# Reshaping a small helical binder for a plant ethanolamine kinase

The target was an ethanolamine kinase from a flowering plant, possibly a single domain of it. Its site was mostly helical, with hydrophobic side chains bordered by charged residues and loops. The binder had 67 residues in three helices and a short tail, and a script chose each swap, applying it to the current lead. Every structure and change in binding here was computed, not observed.

Target sequence: MGGGDGGGDMKKPNLAAEIARRLSKFHQVEIPGSKEPQLWNDIFKFLERASGLKFDEHEKQRRYETISFEEVRHAVNEMKHLTDLLNAPVVYSHNDLLSGNLMLNDNEEKLYFIDFEYGSYSYRGYDIGNHFNEYAGFDCDYSLYPNKDAQYHLFRHYLKPDVPQEICTLPGSSATNMYSNL

Starting binder: MDIREVFQSRRDRVLEILIKFVKDVEGGKKARAAAKKMRADDDDDDDEEDYVYTLYILLTHMPPLYL

Predicted starting complex, target first:
Amino acid sequence: MGGGDGGGDMKKPNLAAEIARRLSKFHQVEIPGSKEPQLWNDIFKFLERASGLKFDEHEKQRRYETISFEEVRHAVNEMKHLTDLLNAPVVYSHNDLLSGNLMLNDNEEKLYFIDFEYGSYSYRGYDIGNHFNEYAGFDCDYSLYPNKDAQYHLFRHYLKPDVPQEICTLPGSSATNMYSNL
Amino acid sequence: MDIREVFQSRRDRVLEILIKFVKDVEGGKKARAAAKKMRADDDDDDDEEDYVYTLYILLTHMPPLYL
């Protein structure tokens, strides 16, 4: 279990930018086979499992009963529908981008990924979201989850600057300022 | 209506509903999740409350889907 505290290392700006650039290249690779993503099946599986629980601890059961799974299910179904309408990009995703699977060569000049056993087609944004969760590391310290500025730093390097349409879709980008100057 | 704004609104609402449960157990859950990761492949360690936590985590990944 190498690199057990790599979450702090991954948030360093220069390393985050290199991770983003390498991930952008990796997502351009095409692998033979079905391109159908599995994400929504996983979400609905855990939704149904979560909706059927009972806890022996009275306070925990009381808090659990505040969850409206009917409202959650309705919203999740809307999210899936909206994702379909957006035609969100699907790419071959690594699905396990923790620090232990990020390697630097002997002179520390090139970053590469290892351990592709969880690879599958998925939405490209989900691979990035999984990576952000791994900043918490094995200790599950979610105070290390990247803030908005750190996320946009990674997004910027992932979405190349020479593709203006992708720049225009980034939240809080300078392209937003350009369009507001009509 | 902006589809991305509606998506964000629905995601935020679901996370608001789930965080009320997840937040109250975070300390114990965090410790168990860390121990579970270190023991890798031990299916007998699954807690039923992990289903709610797993659902919450899956949904926190969602903002990049429209990237």
């Amino acid at each position: 279990m190498g690199g057990g505290d790599g979450g702090g290392d991954m948030k360093k700006p220069n390393l985050a930018a290199e991770i983003a650039r390498r991930l952008s290249k990796f997502h351009q690779v095409e692998i033979p086979g079905s391109k159908e993503p599995q994400l929504w099946n996983d979400i609905f599986k855990f939704l149904e499992r979560a909706s059927g629980l009972k806890f022996d601890e009275h306070e925990k059961q009381r808090r659990y009963e505040t969850i409206s799974f009917e409202e959650v299910r309705h919203a999740v179904n809307e999210m899936k529908h909206l994702t379909d309408l957006l035609n969100a990009p699907v790419v071959y995703s690594h699905n396990d981008l923790l620090s232990g699977n990020l390697m630097l060569n002997d002179n520390e000049e090139k970053l590469y990924f290892i351990d592709f056993e969880y690879g599958s087609y998925s939405y490209r944004g989900y691979d990035i979201g999984n990576h952000f969760n791994e900043y918490a590391g094995f200790d599950c310290d979610y105070s290390l989850y990247p803030n908005k500025d750190a996320q946009y730093h990674l997004f910027r390097h992932y979405l190349k600057p020479d593709v203006p349409q992708e720049i225009c879709t980034l939240p809080g980008s300078s392209a937003t300022n350009m369009y507001s100057n009509l | 209506m902006d589809i991305r704004e509606v998506f964000q609104s629905r995601r935020d609402r679901v996370l608001e509903i789930l965080i009320k449960f997840v937040k109250d157990v975070e300390g114990g859950k965090k410790a168990r999740a860390a121990a579970k990761k270190m023991r890798a492949d031990d299916d007998d360690d699954d807690d039923e409350e992990d289903y709610v936590y797993t659902l919450y985590i899956l949904l926190t990944h969602m903002p990049p889907l429209y990237l």

## Trial 1: Position 55

L to I at position 55 altered a third-helix residue lying against the target's I43 and L47. When it entered the starting design, predicted binding held steady. I55 kept L47 and traded I43 for F46, so this greasy patch apparently accepted either shape.

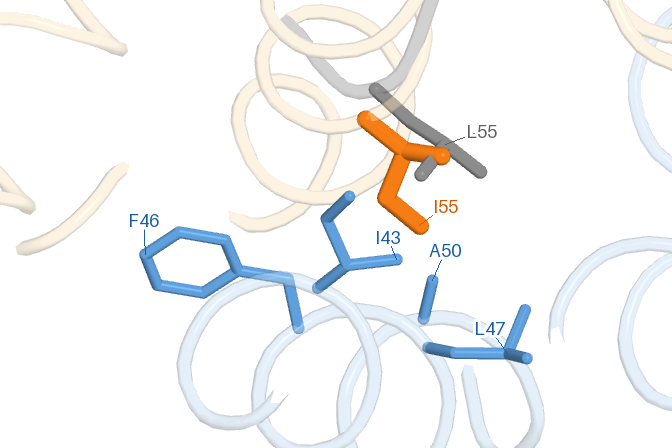
L to I at position 55 near target I43, F46 and L47, with the old side chain gray, the new one orange and target residues blue. Throughout, dashed lines are the polar contacts of just the one model drawn; the description keeps to bonds found in a majority of the models.

## Trial 2: Position 24

D to E at position 24 lengthened a loop residue that only grazed the target's R63. The computed consequence was small: binding held. E24 formed a salt bridge with R63, but water competes for such pairs, which may have limited its value.

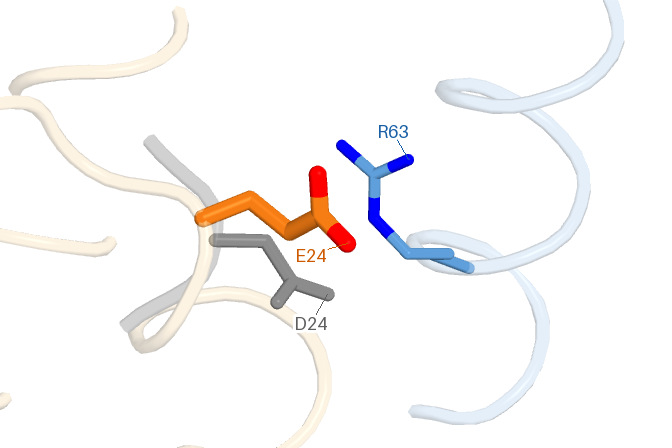
D to E at position 24 beside target R63.

## Trial 3: Position 33

A to R at position 33 replaced a second-helix alanine that brushed the target's C140. The swap seemed not to matter for predicted binding. R33 found no lasting partner, so its charge probably went unused.

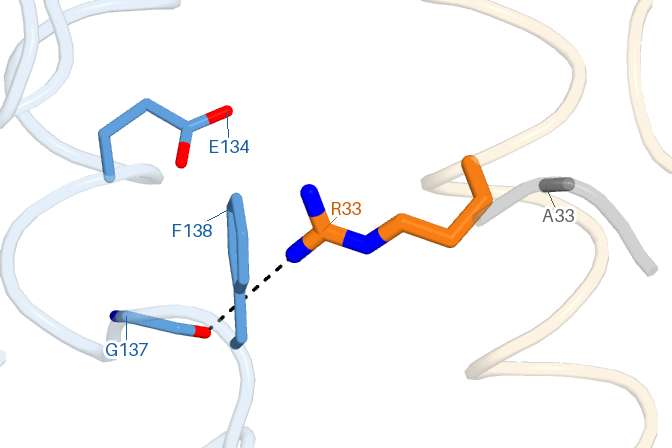
A to R at position 33 near target E134, G137 and F138.

## Trial 4: Position 61

H to Q at position 61 changed a third-helix residue hydrogen-bonded to the target's Y126, N130 and N133. With glutamine in place, modelled binding stayed level. Q61 lost N133 but kept the other bonds, suggesting that an amide could stand in for the ring.

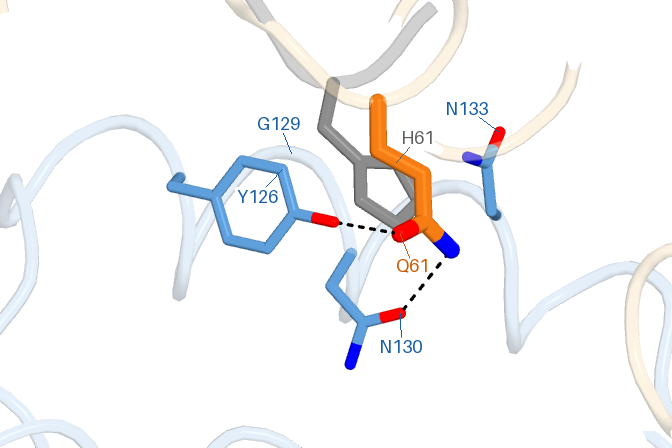
H to Q at position 61 among target Y126, N130 and N133.

## Trial 5: Position 17

I to F at position 17 enlarged a first-helix residue resting on the target's I67, E71 and V72. The predicted effect on binding was negligible. F17 kept those partners and reached S68, while the binder's R39 met target Y118 and its T60 bonded to target N133. Isoleucine had presumably covered the useful surface already.

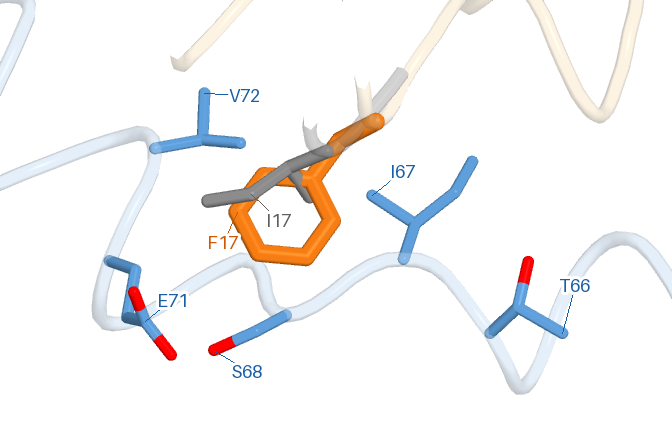
I to F at position 17 against target I67, S68, E71 and V72.

## Trial 6: Position 67

L to A at position 67 trimmed the binder's last residue, which touched the target's F155 and L159 and bonded through its backbone to R124. This appeared to make no difference to computed binding. A67 gave up those contacts and merely skimmed target Y179, so the tip was probably a weak anchor.

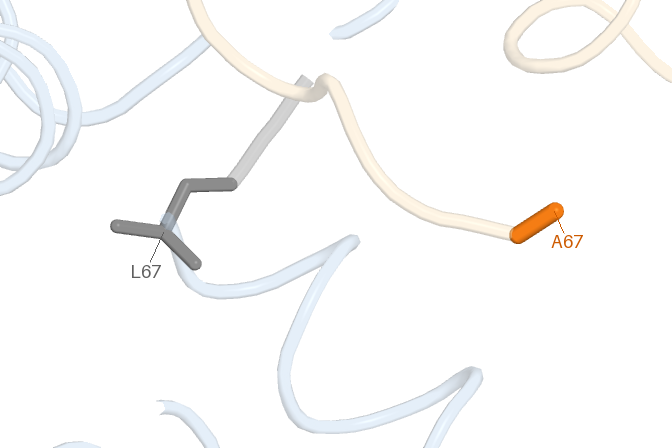
L to A at position 67, with no target residue close enough to draw.

## Trial 7: Position 6

V to L at position 6 extended a first-helix residue touching the target's L82. Once it was introduced, predicted binding stayed where it was. L6 also met only L82, so the extra carbon apparently found little to cover.

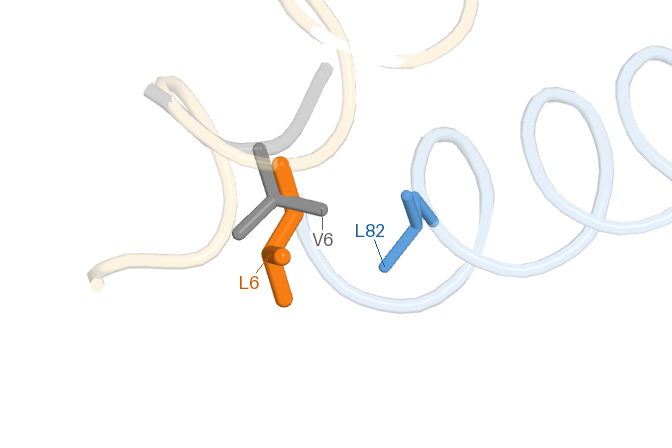
V to L at position 6 beside target L82.

## Trial 8: Position 65

L to D at position 65 put a charge in the tail, where leucine had lightly touched the target's T83 and A88. The modelled result was essentially unchanged binding. D65 had no stable contact, and the binder shifted, loosening its tail while its K29 paired with target D139. These changes may have cancelled out.

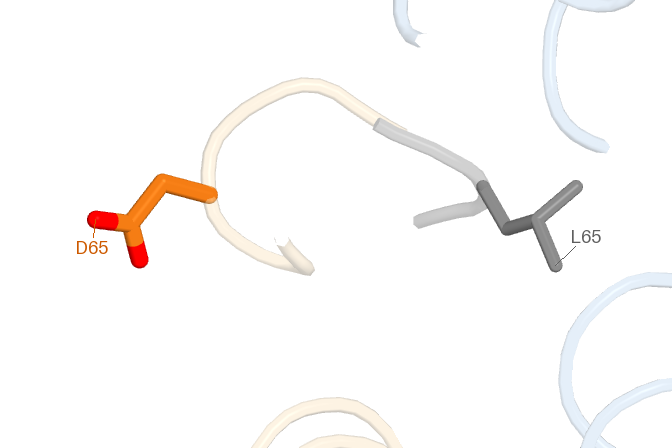
L to D at position 65, with no target residue within drawing range.

## Trial 9: Position 10

R to H at position 10 replaced a first-helix arginine that lay along the target's E78 and M79, forming a salt bridge with E78. The swap looked neutral for predicted binding. H10 lost the bridge but touched A75, E78 and M79, suggesting that the charge was dispensable.

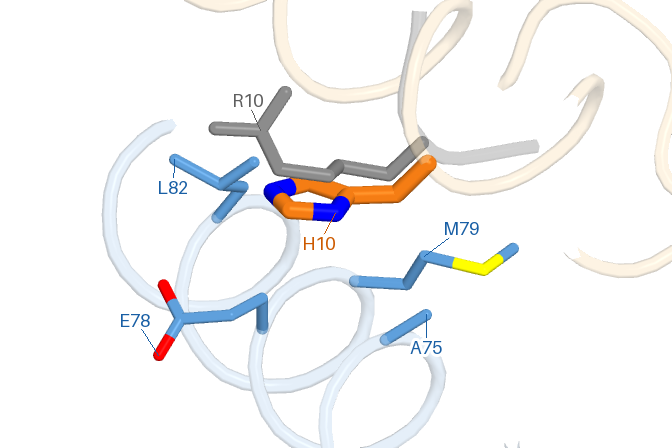
R to H at position 10 near target A75, E78 and M79.

## Trial 10: Position 28

G to Q at position 28 added a side chain to the second helix, where glycine had made no lasting target contact. When it entered the design, predicted binding improved greatly, and this became the current lead.

Q28 lay against the target's C140 and Y142. It probably helped by covering unused surface, and perhaps by steadying the helix, since glycine favors flexibility. The binder's R39 and T60 also gained contacts, but similar ones had brought no benefit in trial 5.

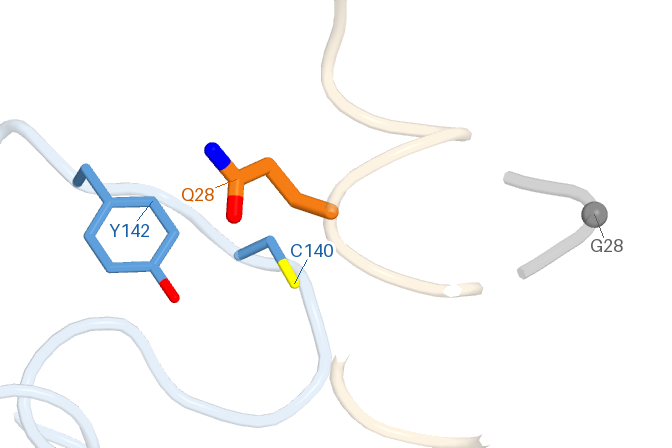
G to Q at position 28 beside target C140 and Y142.

## Trial 11: Position 39

R to M at position 39 removed a second-helix charge that bonded to the backbone of target N95 and touched Y118. As for the computed effect, binding held at the new lead's level. M39 kept only Y118, implying that the hydrogen bond contributed little.

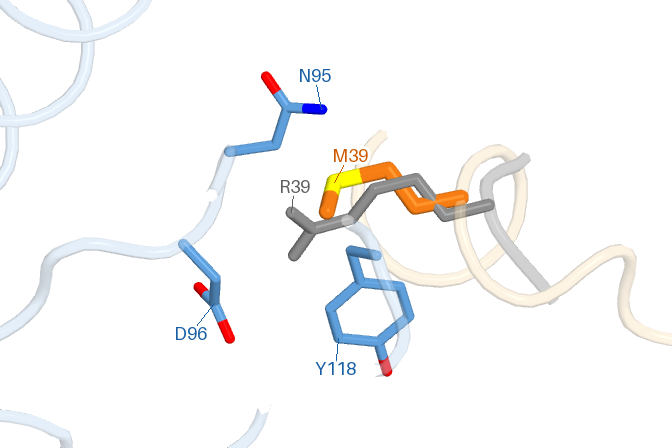
R to M at position 39 near target N95, D96 and Y118.

## Trial 12: Position 58

L to K at position 58 charged a third-helix residue sitting against the target's D42 and I43. Predicted binding seemed indifferent to it. K58 touched I43 and F46, and its backbone bonded to Y126. Lysine's long hydrocarbon stem may have substituted for leucine.

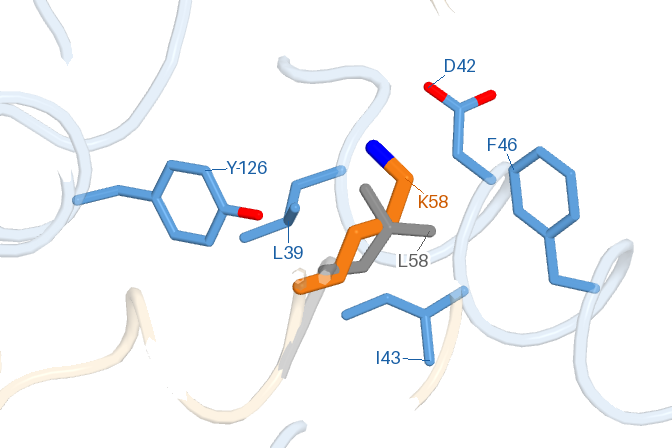
L to K at position 58 near target D42, I43, F46 and Y126.

## Trial 13: Position 32

R to K at position 32 changed a second-helix residue that formed a salt bridge with the target's E134 and touched C140. With this swap in the current lead, predicted binding declined.

K32 kept both contacts and even bonded to the backbone of target G137, though the binder's H61 lost its hydrogen bond to target Y126. The contacts did not clearly explain the drop, but arginine's broad, flat head may have fitted better than lysine's compact amine.

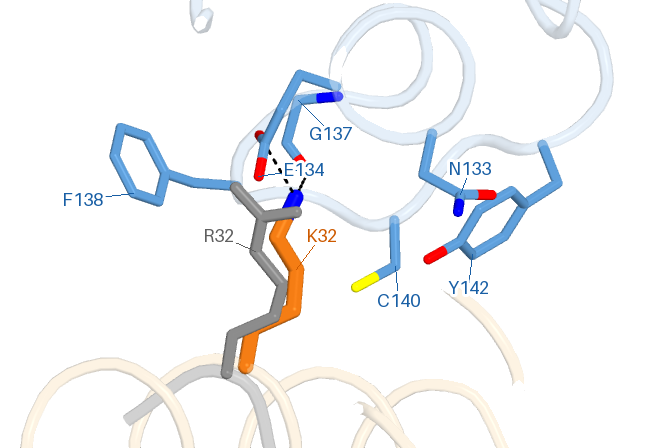
R to K at position 32 near target E134, G137 and C140.

## Trial 14: Position 66

Y to M at position 66 replaced a tail residue in glancing contact with the target's N181. The modelled consequence was no real change in binding. M66 settled against target L86 while the binder's L67 left target L159, possibly an even exchange.

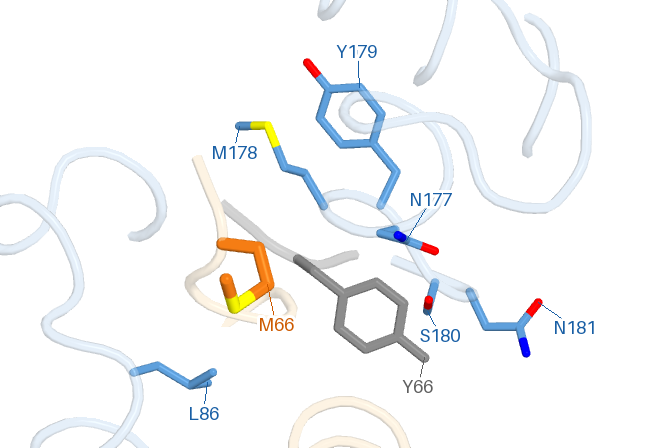
Y to M at position 66 near target L86 and N181.

## Trial 15: Position 64

P to F at position 64 put an aromatic ring in the tail, where proline hardly reached the target's Q151. The swap seemed to help predicted binding, and it joined Q28 in the current lead.

F64 nestled against target F132, Q151 and F155. Burying a ring among aromatic neighbors was the likeliest source of the gain. Removing proline may also have freed the backbone, and the binder's K36 gained a salt bridge with target E134.

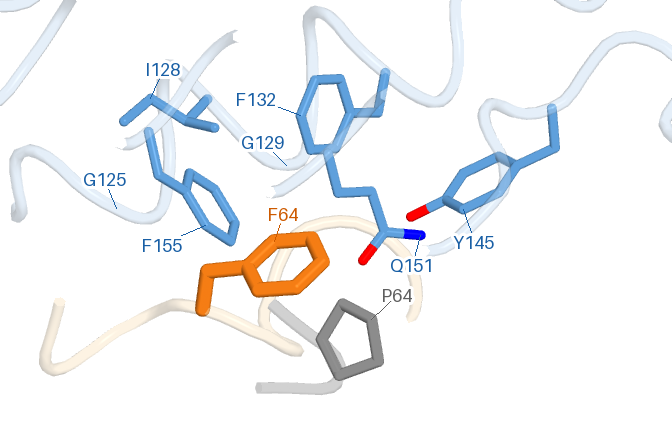
P to F at position 64 among target F132, Q151 and F155.

## Trial 16: Position 52

V to W at position 52 enlarged a third-helix residue tucked against the target's A50 and Y64. When tryptophan was introduced, predicted binding fell sharply.

W52 only brushed target A50 and L53. On the binder's first helix, V14 lost target V72 and L18 lost target I67. The ring was probably too large for the space and disturbed the neighboring helix's fit.

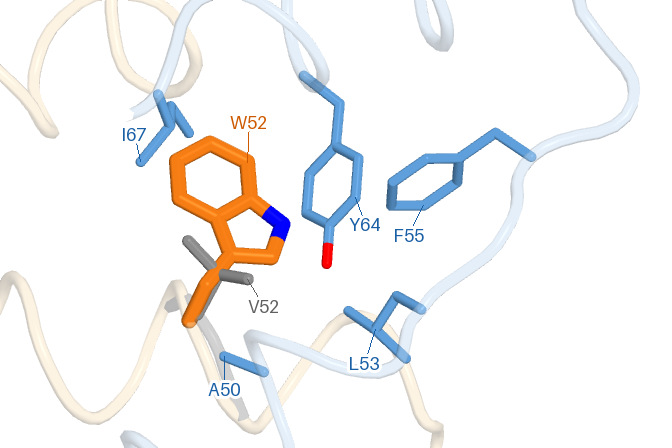
V to W at position 52 near target A50, L53, Y64 and I67.

## Trial 17: Position 43

D to Y at position 43 changed a loop residue with no regular target partner. In the computed outcome, binding held. Y43 reached the target's F46, but the binder's K36, L55 and T60 each lost an interaction, perhaps offsetting that gain.

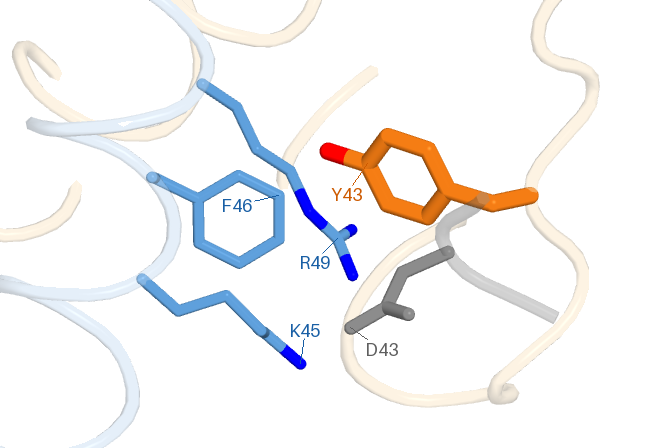
D to Y at position 43 near target K45, F46 and R49.

## Trial 18: Position 61

H to N at position 61 revisited the histidine, now bonded to the target's Y126 and N130 and touching N133. This appeared to leave predicted binding alone. N61 bonded to Y126 and N133, so, as with glutamine, another polar group apparently sufficed.

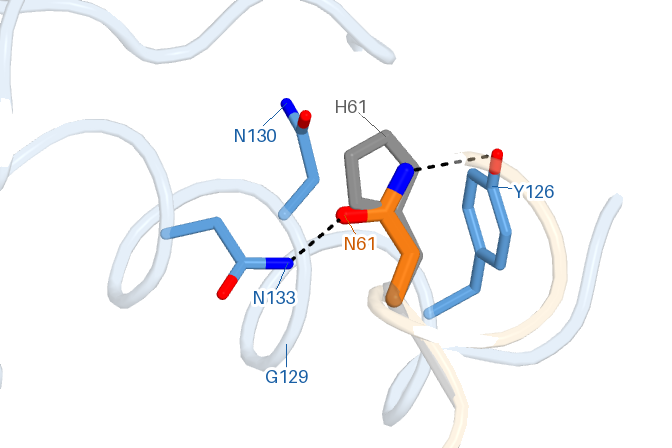
H to N at position 61 among target Y126, N130 and N133.

## What this target wants

The best design combined G to Q at position 28 with P to F at position 64. It had a confidently modelled interface and was predicted to bind far better than the start.

Final binder: MDIREVFQSRRDRVLEILIKFVKDVEGQKKARAAAKKMRADDDDDDDEEDYVYTLYILLTHMPFLYL

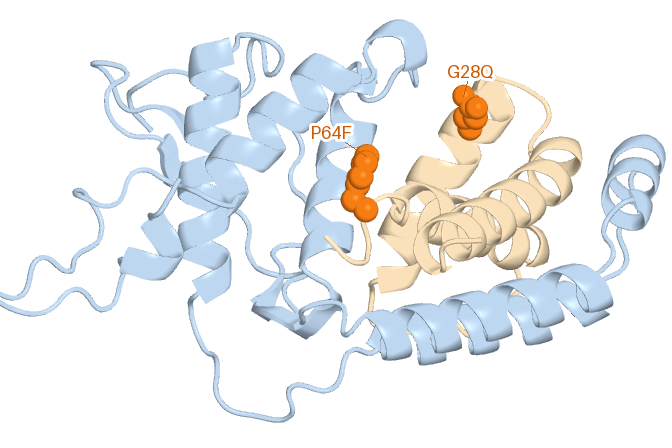
The final complex, with the target pale blue, the binder pale orange and the swapped side chains at positions 28 and 64 as orange spheres.

The predictions favored giving the binder glutamine at 28 against target C140 and Y142, an aromatic ring at 64 against target F132 and F155, and arginine at 32 beside target E134. Position 52 suited a small hydrophobic residue, while 61 accepted histidine or either amide. Beneath these lay a largely hydrophobic base: binder F7, V14, I17 and F21 along the target's surface from L82 to F55, and binder Y51, L55 and L58 around target I43 and F46. Of these, 17, 55 and 58 tolerated swaps, and the rest went untested.

The predictions argued against great bulk at 52 and lysine at 32. Extra contacts alone were no guarantee, and the modelled gains came where glycine or proline had left nearby target surface uncovered.